# Reshaping an antibody against a thiamine-binding protein

The starting design is an antibody Fv lying across helices and loops of a thiamine-binding protein from Micrococcales. Every structure and outcome here comes from computation, not measurement.

Target: MIVAFSIAPGSPDESGSYAAAVAEAVRIVRSSGLPHETNAMFTNIEGEWDEVFGVLKQCTEAMTAHHPRVSLVVKADIRPGHTGMLTSKVRRIDEVLGEG

Starting design: VH: QVQLQQSDAELVKPGASVKISCKASGYSATKSILHWAKQKPEQGLEWIGYIRADEGDLKYNEKFKGKATLTADKSSSTAYMQLNSLTSEDSAVYFCKRPPFFHWGQGTTLTVSS VL: DIQMTQSPASLSVSVGETVTITCRASENIDGVLAWYQQKQGKSPQLLVYAANNLKDGVPSRFSGSGSGTQYSLKINSLQSEDFGSYYCQHLDEESATFGGGTRLEIK

In silico complex, binder last:
């Protein structure tokens, strides 16, 4: 499955930013060893159910250790029997654009 | 839940090959990334590589290319590491592990007797 | 190719003492570092992930800290069950490197 998630504390920091809290979540995702991509809005992770949601749990616990409220938004694309969807989607687009 | 069960200890002669298994007790194990590590007595751990069977996704530590071959069987949820051309330097405990849960197999002791 | 230098290689300490183990990376690893405990004859067990996050069920006398190239594991009020070997590991998509380990022995 692929999961796109966004996690933030209930309030931004003193500068109006969520960057430090988001960086902690990204560090946990990197430490998981799962295929992943982080963009301006979401972190994408690919894996099995218990792998992906285990990582989401770790991110949530790390953030709730320092914040009284945490917002978690999750979208999952679940296709039984399919893997490598992060890589294959990008490769397919490159092939259509004629990157050869 | 998910447990990693490795094959039993092996005693082999130099020049032989051995195939160590790592079986998961779960429905998704061969779709997971499995890492392998080596630990010689009173020495540190060395990373060998990882495999994700469904993708054919493989990466080896350069030190172990040609020595180790990682494979998996989707139907039995079992990953394998074959070690070729064994020498006494290959005598070690070998572990498999899953990164997201940090689960380690129990280890497989390989003894290569001269 | 990231190198991890762990120190000390061994320690003899008494129950109740406080211990600090360090790992130095050859380059910035952005806190992508784990700490493991290994009892003799057993598999490594995770203590700390992402530099400073304590795994569920690990006693609060353990803590991880550090950033950039320098990281530490601290054990407060050492207990008899804490003796064993300790390893740091940097693991991401491109590299996986263990520290040389620290053997913690009863004095």
């Amino acid at each position: 499955m692929i999961v796109a998630f966004s996690i933030a504390p209930g309030s931004p920091d003193e500068s109006g930013s969520y960057a430090a809290a988001v960086a902690e979540a990204v560090r946990i995702v990197r430490s998981s060893g799962l295929p992943h991509e982080t963009n301006a809005m979401f972190t994408n992770i690919e894996g099995e159910w218990d792998e992906v949601f285990g990582v989401l749990k770790q991110c949530t616990e790390a953030m709730t250790a320092h914040h009284p409220r945490v917002s978690l938004v999750v979208k999952a694309d679940i296709r039984p029997g399919h893997t490598g969807m992060l890589t294959s989607k990008v490769r397919r687009i490159d092939e259509v654009l004629g990157e050869g | 839940q998910v447990q990693l069960q490795q094959s039993d200890a092996e005693l082999v002669k130099p020049g032989a090959s051995v195939k160590i298994s790592c079986k998961a007790s779960g429905y998704s194990a061969t779709k997971s990334i499995l890492h392998w590590a080596k630990q010689k007595p009173e020495q540190g751990l060395e990373w060998i590589g990882y495999i994700r069977a469904d993708e054919g996704d493989l990466k080896y530590n350069e030190k172990f290319k040609g020595k180790a071959t990682l494979t998996a069987d989707k139907s039995s949820s079992t990953a394998y590491m074959q070690l070729n051309s064994l020498t006494s330097e290959d005598s070690a405990v070998y572990f498999c592990k899953r990164p997201p849960f940090f689960h380690w197999g129990q280890g497989t002791t390989l003894t290569v007797s001269s | 190719d990231i190198q991890m230098t762990q120190s000390p290689a061994s320690l003899s300490v008494s129950v109740g003492e406080t211990v600090t183990i360090t790992c130095r990376a050859s380059e910035n690893i952005d806190g992508v570092l784990a700490w493991y405990q290994q009892k003799q004859g057993k598999s490594p067990q995770l203590l700390v992930y992402a530099a400073n996050n304590l795994k569920d069920g690990v006693p609060s006398r353990f803590s991880g800290s550090g950033s950039g190239t320098q990281y530490s594991l601290k054990i407060n009020s050492l207990q008899s069950e804490d003796f064993g070997s300790y390893y740091c590991q940097h693991l991401d998509e491109e590299s996986a490197t263990f520290g040389g380990g620290t053997r913690l022995e009863i004095k």

Numbering is sequential along each chain. Antibody residues are marked heavy or light; unmarked residues are the target's.

The heavy chain covers an acidic patch, pairing heavy Arg52 with Glu46 and heavy Arg98 with Asp50 and Glu51. The light chain rests on the helix carrying Arg27, Ile28 and Arg30. This design is the reference until a mutant betters it.

## 1. Heavy S28F, light D30S

Problem: Heavy Ser28 grazes Glu48; light Asp30 salt-bridges Arg30 and hydrogen-bonds to Arg27. Will the mutant bind less tightly?

Solution: Yes, less tightly, the prediction says. Heavy Phe28 finds no lasting partner, and light Ser30 only brushes the arginines. Losing the charge pair probably hurts.

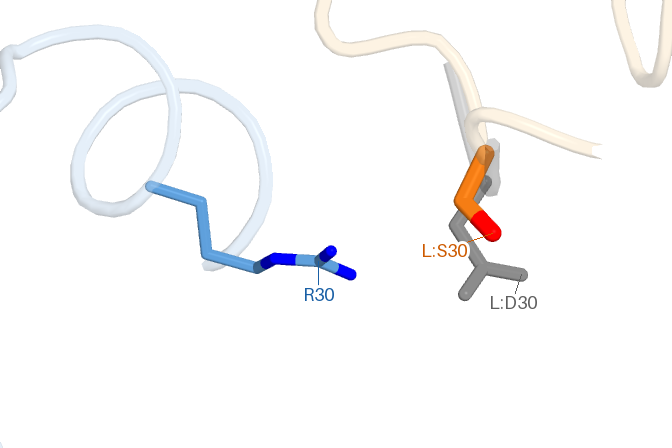
Light D30S beside Arg30, with the old side chain gray, the new orange and the target blue. Each close-up shows one of several predicted models, with close polar atoms joined by dashes; the text counts only contacts that most of the models share.

## 2. Heavy S32K and F102R, light G31R and Y49F

Problem: Heavy Ser32 hydrogen-bonds to Glu51, and light Tyr49 lies against Ile28 and Gln58. Heavy Phe102 grazes Ser31, as light Gly31 does Arg27. Beneficial, detrimental or neutral?

Solution: Severely detrimental, as modelled. No reliable placement emerges. Arginine beside Arg27 may be repelled, but no change is isolated.

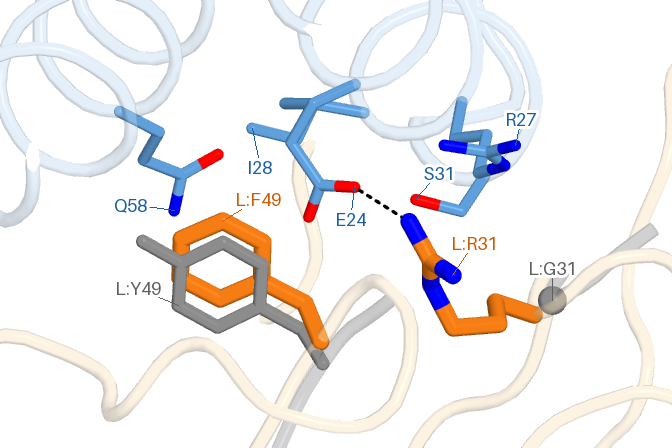
Light Y49F and G31R near Arg27, Ile28 and Gln58.

## 3. Heavy K31N, I33Y and E55Q, light G31W

Problem: Heavy Lys31 touches Glu48, heavy Ile33 touches Pro35, heavy Glu55 hydrogen-bonds to Gly84's backbone, and light Gly31 grazes Arg27. What happens to affinity?

Solution: Predicted affinity falls. Packing survives and light Trp31 leans on Arg27, but hydrogen bonds to Gly84, Arg27 and Glu24 vanish, plausibly outweighing that gain.

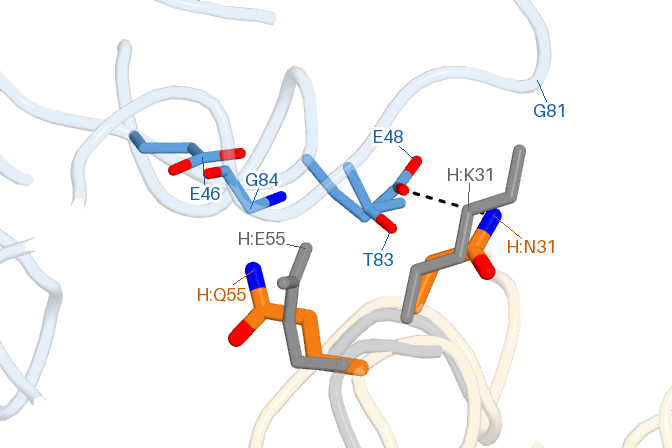
Heavy E55Q and K31N near Glu48, Thr83 and Gly84.

## 4. Heavy E55F, light A50D

Problem: Heavy Glu55 rests on Thr83 and Gly84, light Ala50 on Arg27 and Ile28. How does the interaction change?

Solution: The computed interaction is greatly diminished, with no dependable pose. A carboxylate against greasy Ile28 may be costly, as may the bulky phenylalanine.

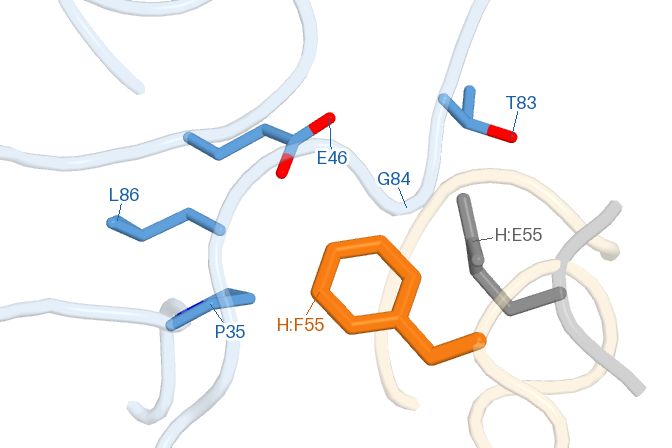
Heavy E55F near Thr83 and Gly84.

## 5. Heavy R52F, light G31E

Problem: Heavy Arg52 pairs with Glu46, and light Gly31 skims Arg27. Will the target be held less tightly?

Solution: Yes, according to the prediction. Heavy Phe52 meets Pro35, and light Glu31 salt-bridges Arg27, which loses its hydrogen bond to light Asp30. With one salt bridge traded for another, the cause is unclear.

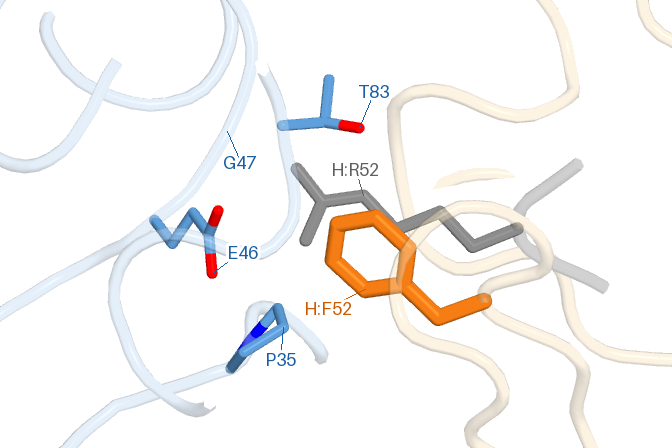
Heavy R52F near Pro35 and Glu46.

## 6. Heavy K31R and P100A

Problem: Heavy Lys31 touches Glu48; heavy Pro100 sits against Leu34 and Glu51. Which label fits: beneficial, detrimental or neutral?

Solution: Beneficial in the model, making this the reference. Heavy Arg31 salt-bridges Glu48 and reaches Gly81 and Thr83. Heavy Ala100 keeps its packing and bonds backbone to backbone with Ser32, probably using the amide hydrogen that proline lacks. Either change could drive the gain.

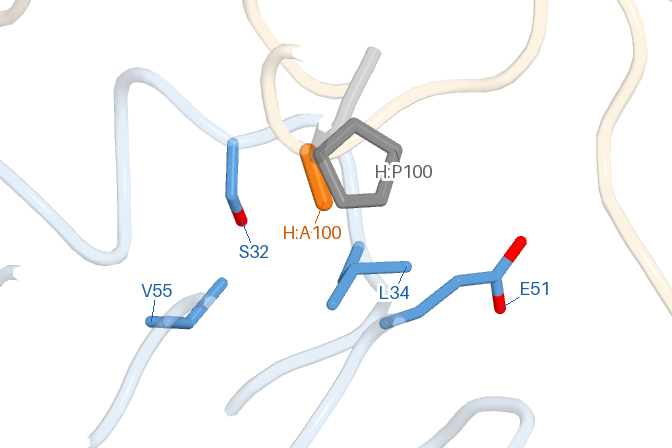
Heavy P100A near Ser32, Leu34 and Glu51.

## 7. Heavy I33E and F101S

Problem: Heavy Ile33 touches Pro35; heavy Phe101 covers Ser31, Ser32 and Gln58. What do these changes do to affinity?

Solution: They reduce predicted affinity. Heavy Glu33 bonds to Gly33 through their backbones, heavy Ser101 disengages, and the antibody shifts, losing salt bridges to Glu46 and Glu48. The hydrophobic pair may have steadied it.

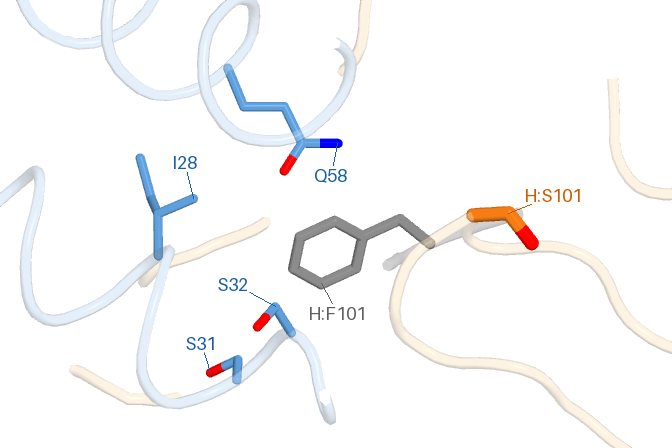
Heavy F101S near Ser31, Ser32 and Gln58.

## 8. Heavy A100D, light Y49R

Problem: Heavy Ala100 contacts Ser32, Leu34 and Glu51; light Tyr49 contacts Ile28 and Gln58. How is the interaction altered?

Solution: The modelled interaction is sharply diminished, leaving no trustworthy placement. Both changes put charge beside hydrophobic residues, where shedding water is probably expensive.

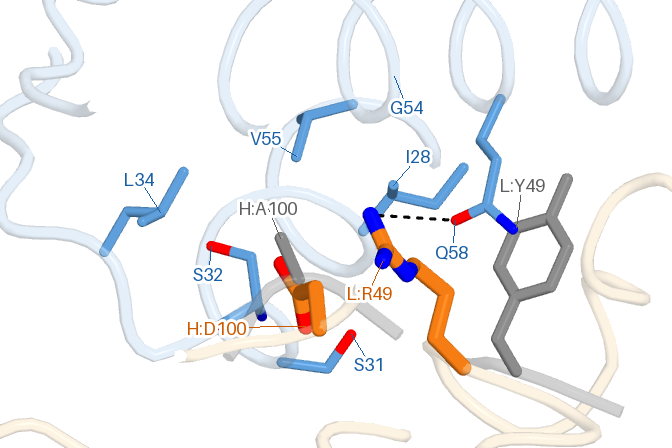
Heavy A100D and light Y49R near Ile28, Leu34 and Gln58.

## 9. Heavy I33L, R52Q and E55M, light A50L

Problem: Heavy Ile33, Arg52 and Glu55 together engage the target's Pro35, Glu46, Thr83 and Gly84. Light Ala50 abuts Arg27 and Ile28. Will binding loosen?

Solution: Yes, predicted binding is far weaker, and the pose is uncertain. Lost polar bonds or crowding by light Leu50 could be responsible.

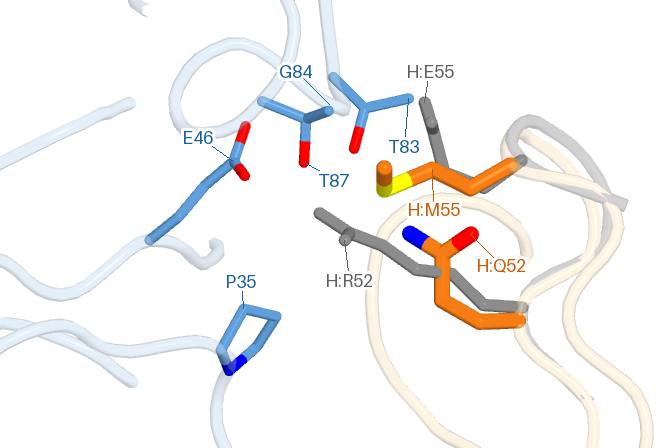
Heavy E55M and R52Q near Glu46 and Thr83, overlaid on the reference pose.

## 10. Heavy R98K and P99R

Problem: Heavy Arg98 bridges Asp50 and Glu51; heavy Pro99 lies on Gly33 and Leu34. Is this beneficial, detrimental or neutral?

Solution: Strongly detrimental, as computed. Heavy Arg99 hydrogen-bonds to Gly33's backbone, but heavy Lys98 scarcely reaches Glu51. Lysine keeps the charge yet lacks arginine's broad, forked tip, which probably lets it span both acids.

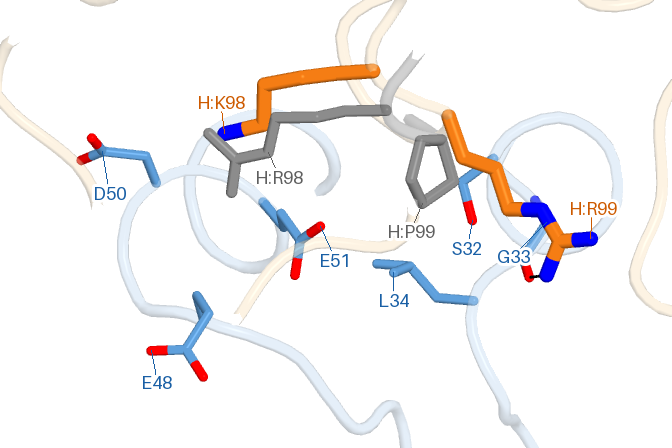
Heavy P99R and R98K near Gly33, Asp50 and Glu51.

## 11. Heavy D54N and A100W

Problem: Heavy Asp54 touches Thr83; heavy Ala100 holds Ser32's backbone and meets Leu34 and Glu51. What becomes of affinity?

Solution: It is predicted to drop. Heavy Asn54 hydrogen-bonds to Thr83, and heavy Trp100 spreads across Ile28, Val55 and Gln58 but loses the backbone bond. The added bulk apparently cannot compensate.

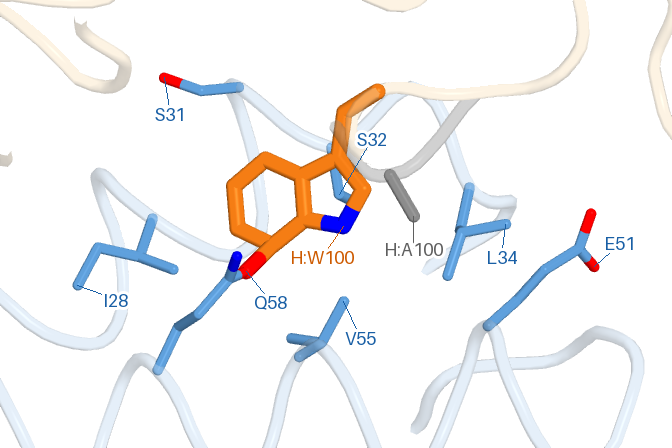
Heavy A100W near Ile28, Ser32, Val55 and Gln58.

## 12. Light L91V and D92E

Problem: Light Leu91 grazes Arg30 and Ser31; light Asp92 grazes Arg30 and Gly33. How does the interaction respond?

Solution: The predicted interaction is essentially unaltered, so the reference stays. Light Val91 skims Ser31 and light Glu92 has no regular partner. Such marginal contacts probably contribute little.

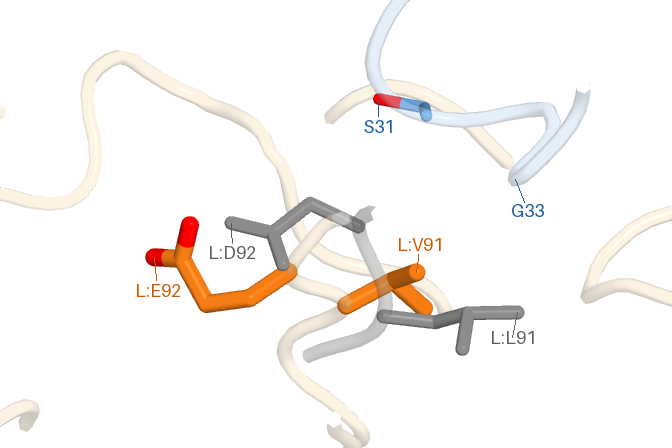
Light L91V and D92E near Ser31 and Gly33, with the earlier antibody overlaid on the mutant's pose.

## 13. Heavy F101L, light E94L

Problem: Heavy Phe101 covers Ser31, Ser32 and Gln58; light Glu94 has no consistent contact. Will the target be bound less tightly?

Solution: No, more tightly in the prediction, and this becomes the reference. Heavy Leu101 lies against Asp50 and Glu51, light Leu94 brushes Lys89, and heavy Pro99 loses its packing. These contacts offer no clear explanation.

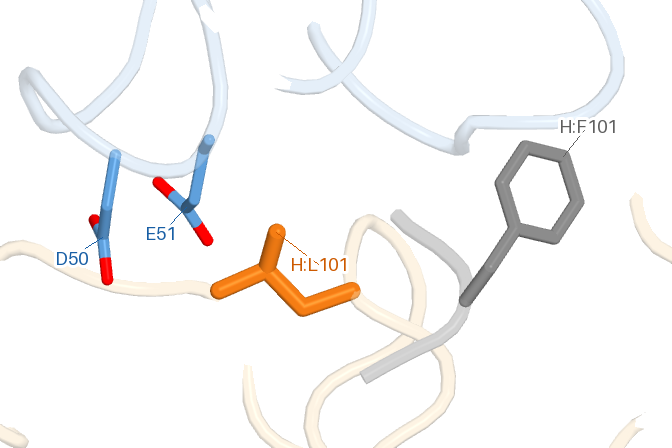
Heavy F101L near Asp50 and Glu51, with the earlier antibody overlaid on the mutant's pose.

## 14. Heavy R52Y and P99S

Problem: Heavy Arg52 pairs with Glu46; heavy Pro99 now only grazes Ser32. Choose a label: beneficial, detrimental or neutral?

Solution: About neutral, as modelled, and neither change is kept. Heavy Tyr52 rests on Pro35, heavy Ser99 hydrogen-bonds to Ser32's backbone, and heavy Ser32 bonds to Glu51. Together these may offset the lost salt bridge.

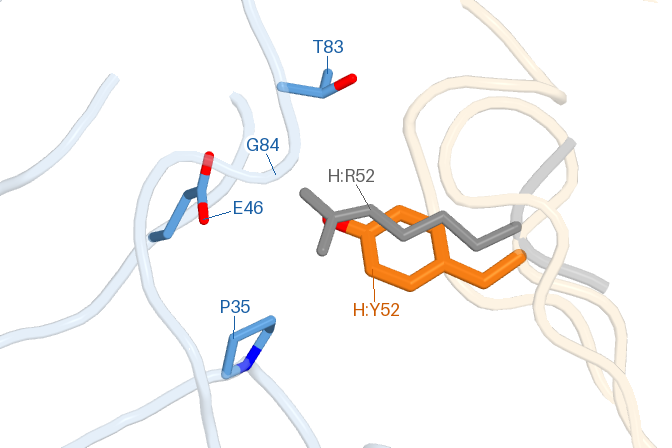
Heavy R52Y near Pro35 and Glu46.

## 15. Heavy Y50A, light Y49G

Problem: Heavy Tyr50 has no lasting contact; light Tyr49 covers Ile28 and Gln58. What does removing both rings do to affinity?

Solution: It reduces computed affinity. Neither replacement engages the target. Uncovering Ile28 is a likely cost, though heavy Tyr50 might matter indirectly.

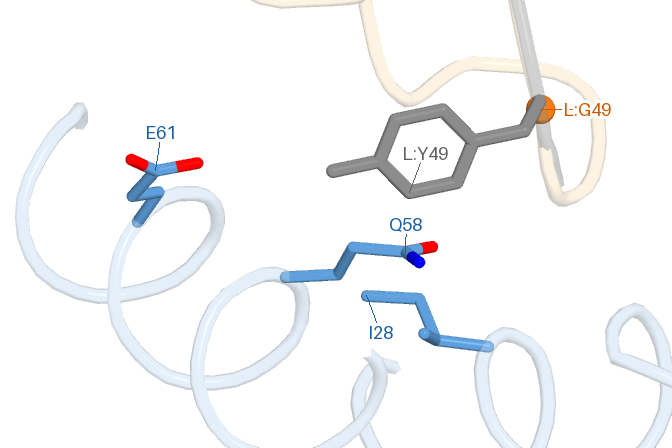
Light Y49G near Ile28, Gln58 and Glu61.

## 16. Heavy L58I, light L94F

Problem: Heavy Leu58 skims Ile93, and light Leu94 skims Lys89. How do the changes affect the interaction?

Solution: They leave it about the same in the model, and the reference stands. Neither new side chain settles on the target, suggesting both are peripheral here.

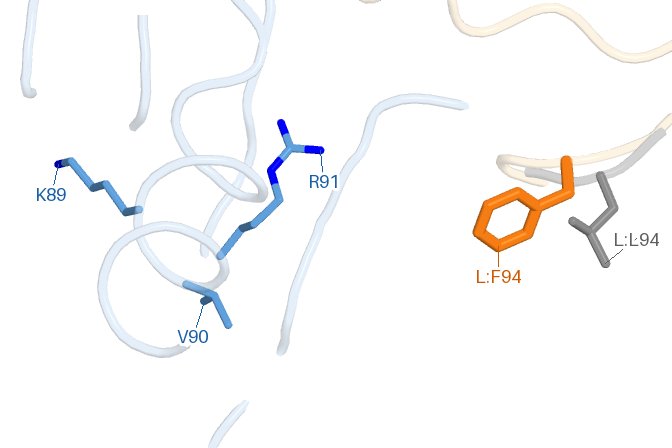
Light L94F near Lys89, Val90 and Arg91.

## 17. Heavy R52M, light A50E

Problem: Heavy Arg52 salt-bridges Glu46; light Ala50 sits against Arg27 and Ile28. Will the hold weaken?

Solution: Yes, it is predicted to weaken greatly, with no convincing pose. Every mutant enlarging light Ala50 fares this way, suggesting limited room, although each carries other changes.

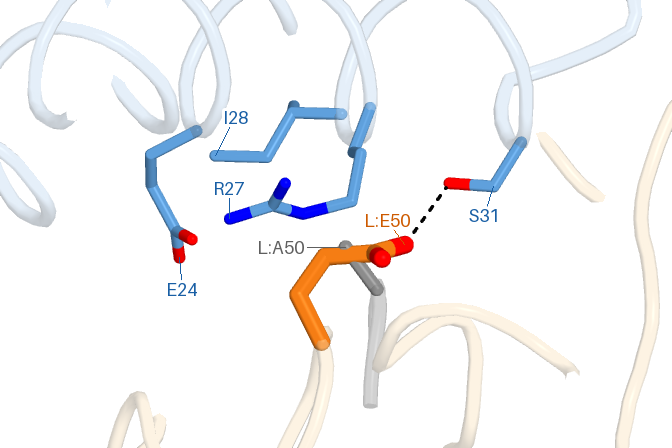
Light A50E near Glu24, Arg27 and Ile28.

## 18. Heavy R52Y and E55A, light N53L and K55A

Problem: Heavy Arg52 pairs with Glu46, heavy Glu55 hydrogen-bonds to Thr83 and Gly84, and light Asn53 to Glu24. Light Lys55 has no stable contact. Beneficial, detrimental or neutral?

Solution: Beneficial, as predicted, giving a new reference. The antibody shifts, and heavy Tyr52 lies on Pro35 while hydrogen-bonding to Glu46 and Gly84's backbone. Light Leu53 meets hydrophobic Ile28 and Ala62; both new alanines stay largely clear. Tyrosine lacks those bonds in mutant 14, so shortening heavy Glu55 may make room, though no change earns sole credit.

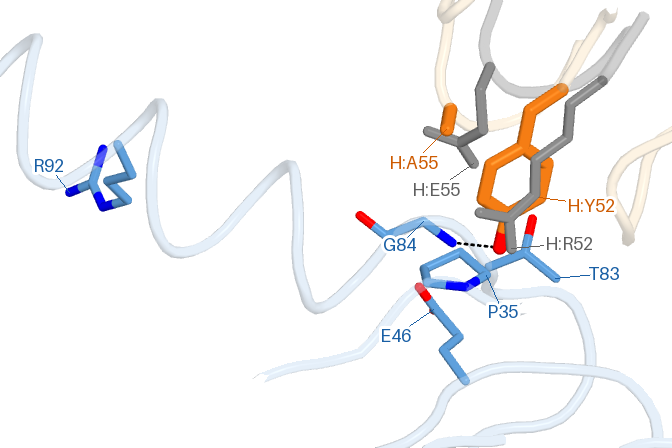
Heavy R52Y and E55A near Pro35, Glu46 and Gly84.

## What the target wants

Mutant 18 is the best design, predicted to be far better than the start. It carries heavy K31R, R52Y, E55A, P100A and F101L, and light N53L, K55A and E94L.

Final design: VH: QVQLQQSDAELVKPGASVKISCKASGYSATRSILHWAKQKPEQGLEWIGYIYADAGDLKYNEKFKGKATLTADKSSSTAYMQLNSLTSEDSAVYFCKRPALFHWGQGTTLTVSS VL: DIQMTQSPASLSVSVGETVTITCRASENIDGVLAWYQQKQGKSPQLLVYAANLLADGVPSRFSGSGSGTQYSLKINSLQSEDFGSYYCQHLDELSATFGGGTRLEIK

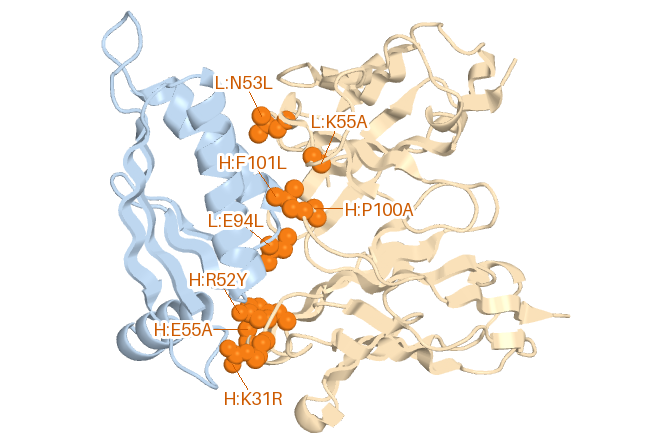
The final complex, with the target pale blue, the antibody pale orange and changed side chains as orange spheres.

On the acidic patch, the predictions favor arginine: heavy Arg31 for Glu48, and heavy Arg98 for Asp50 and Glu51. Around Pro35 they favor hydrophobic heavy Ile33 and a ring that also hydrogen-bonds, heavy Tyr52, accompanied by small heavy Ala55. Near Ser32 they favor heavy Ala100, small with an available backbone amide, beside heavy Leu101.

In the light chain, they favor acidic light Asp30 facing Arg30, and light Tyr49, Ala50 and Leu53 as a largely hydrophobic cover for the target's Ile28.

Since changes always come in groups, the cautions are inferences too. The predictions argue against enlarging light Ala50, replacing light Tyr49, putting bulk or charge at heavy position 100, and giving up the salt bridges of heavy Arg98 or light Asp30.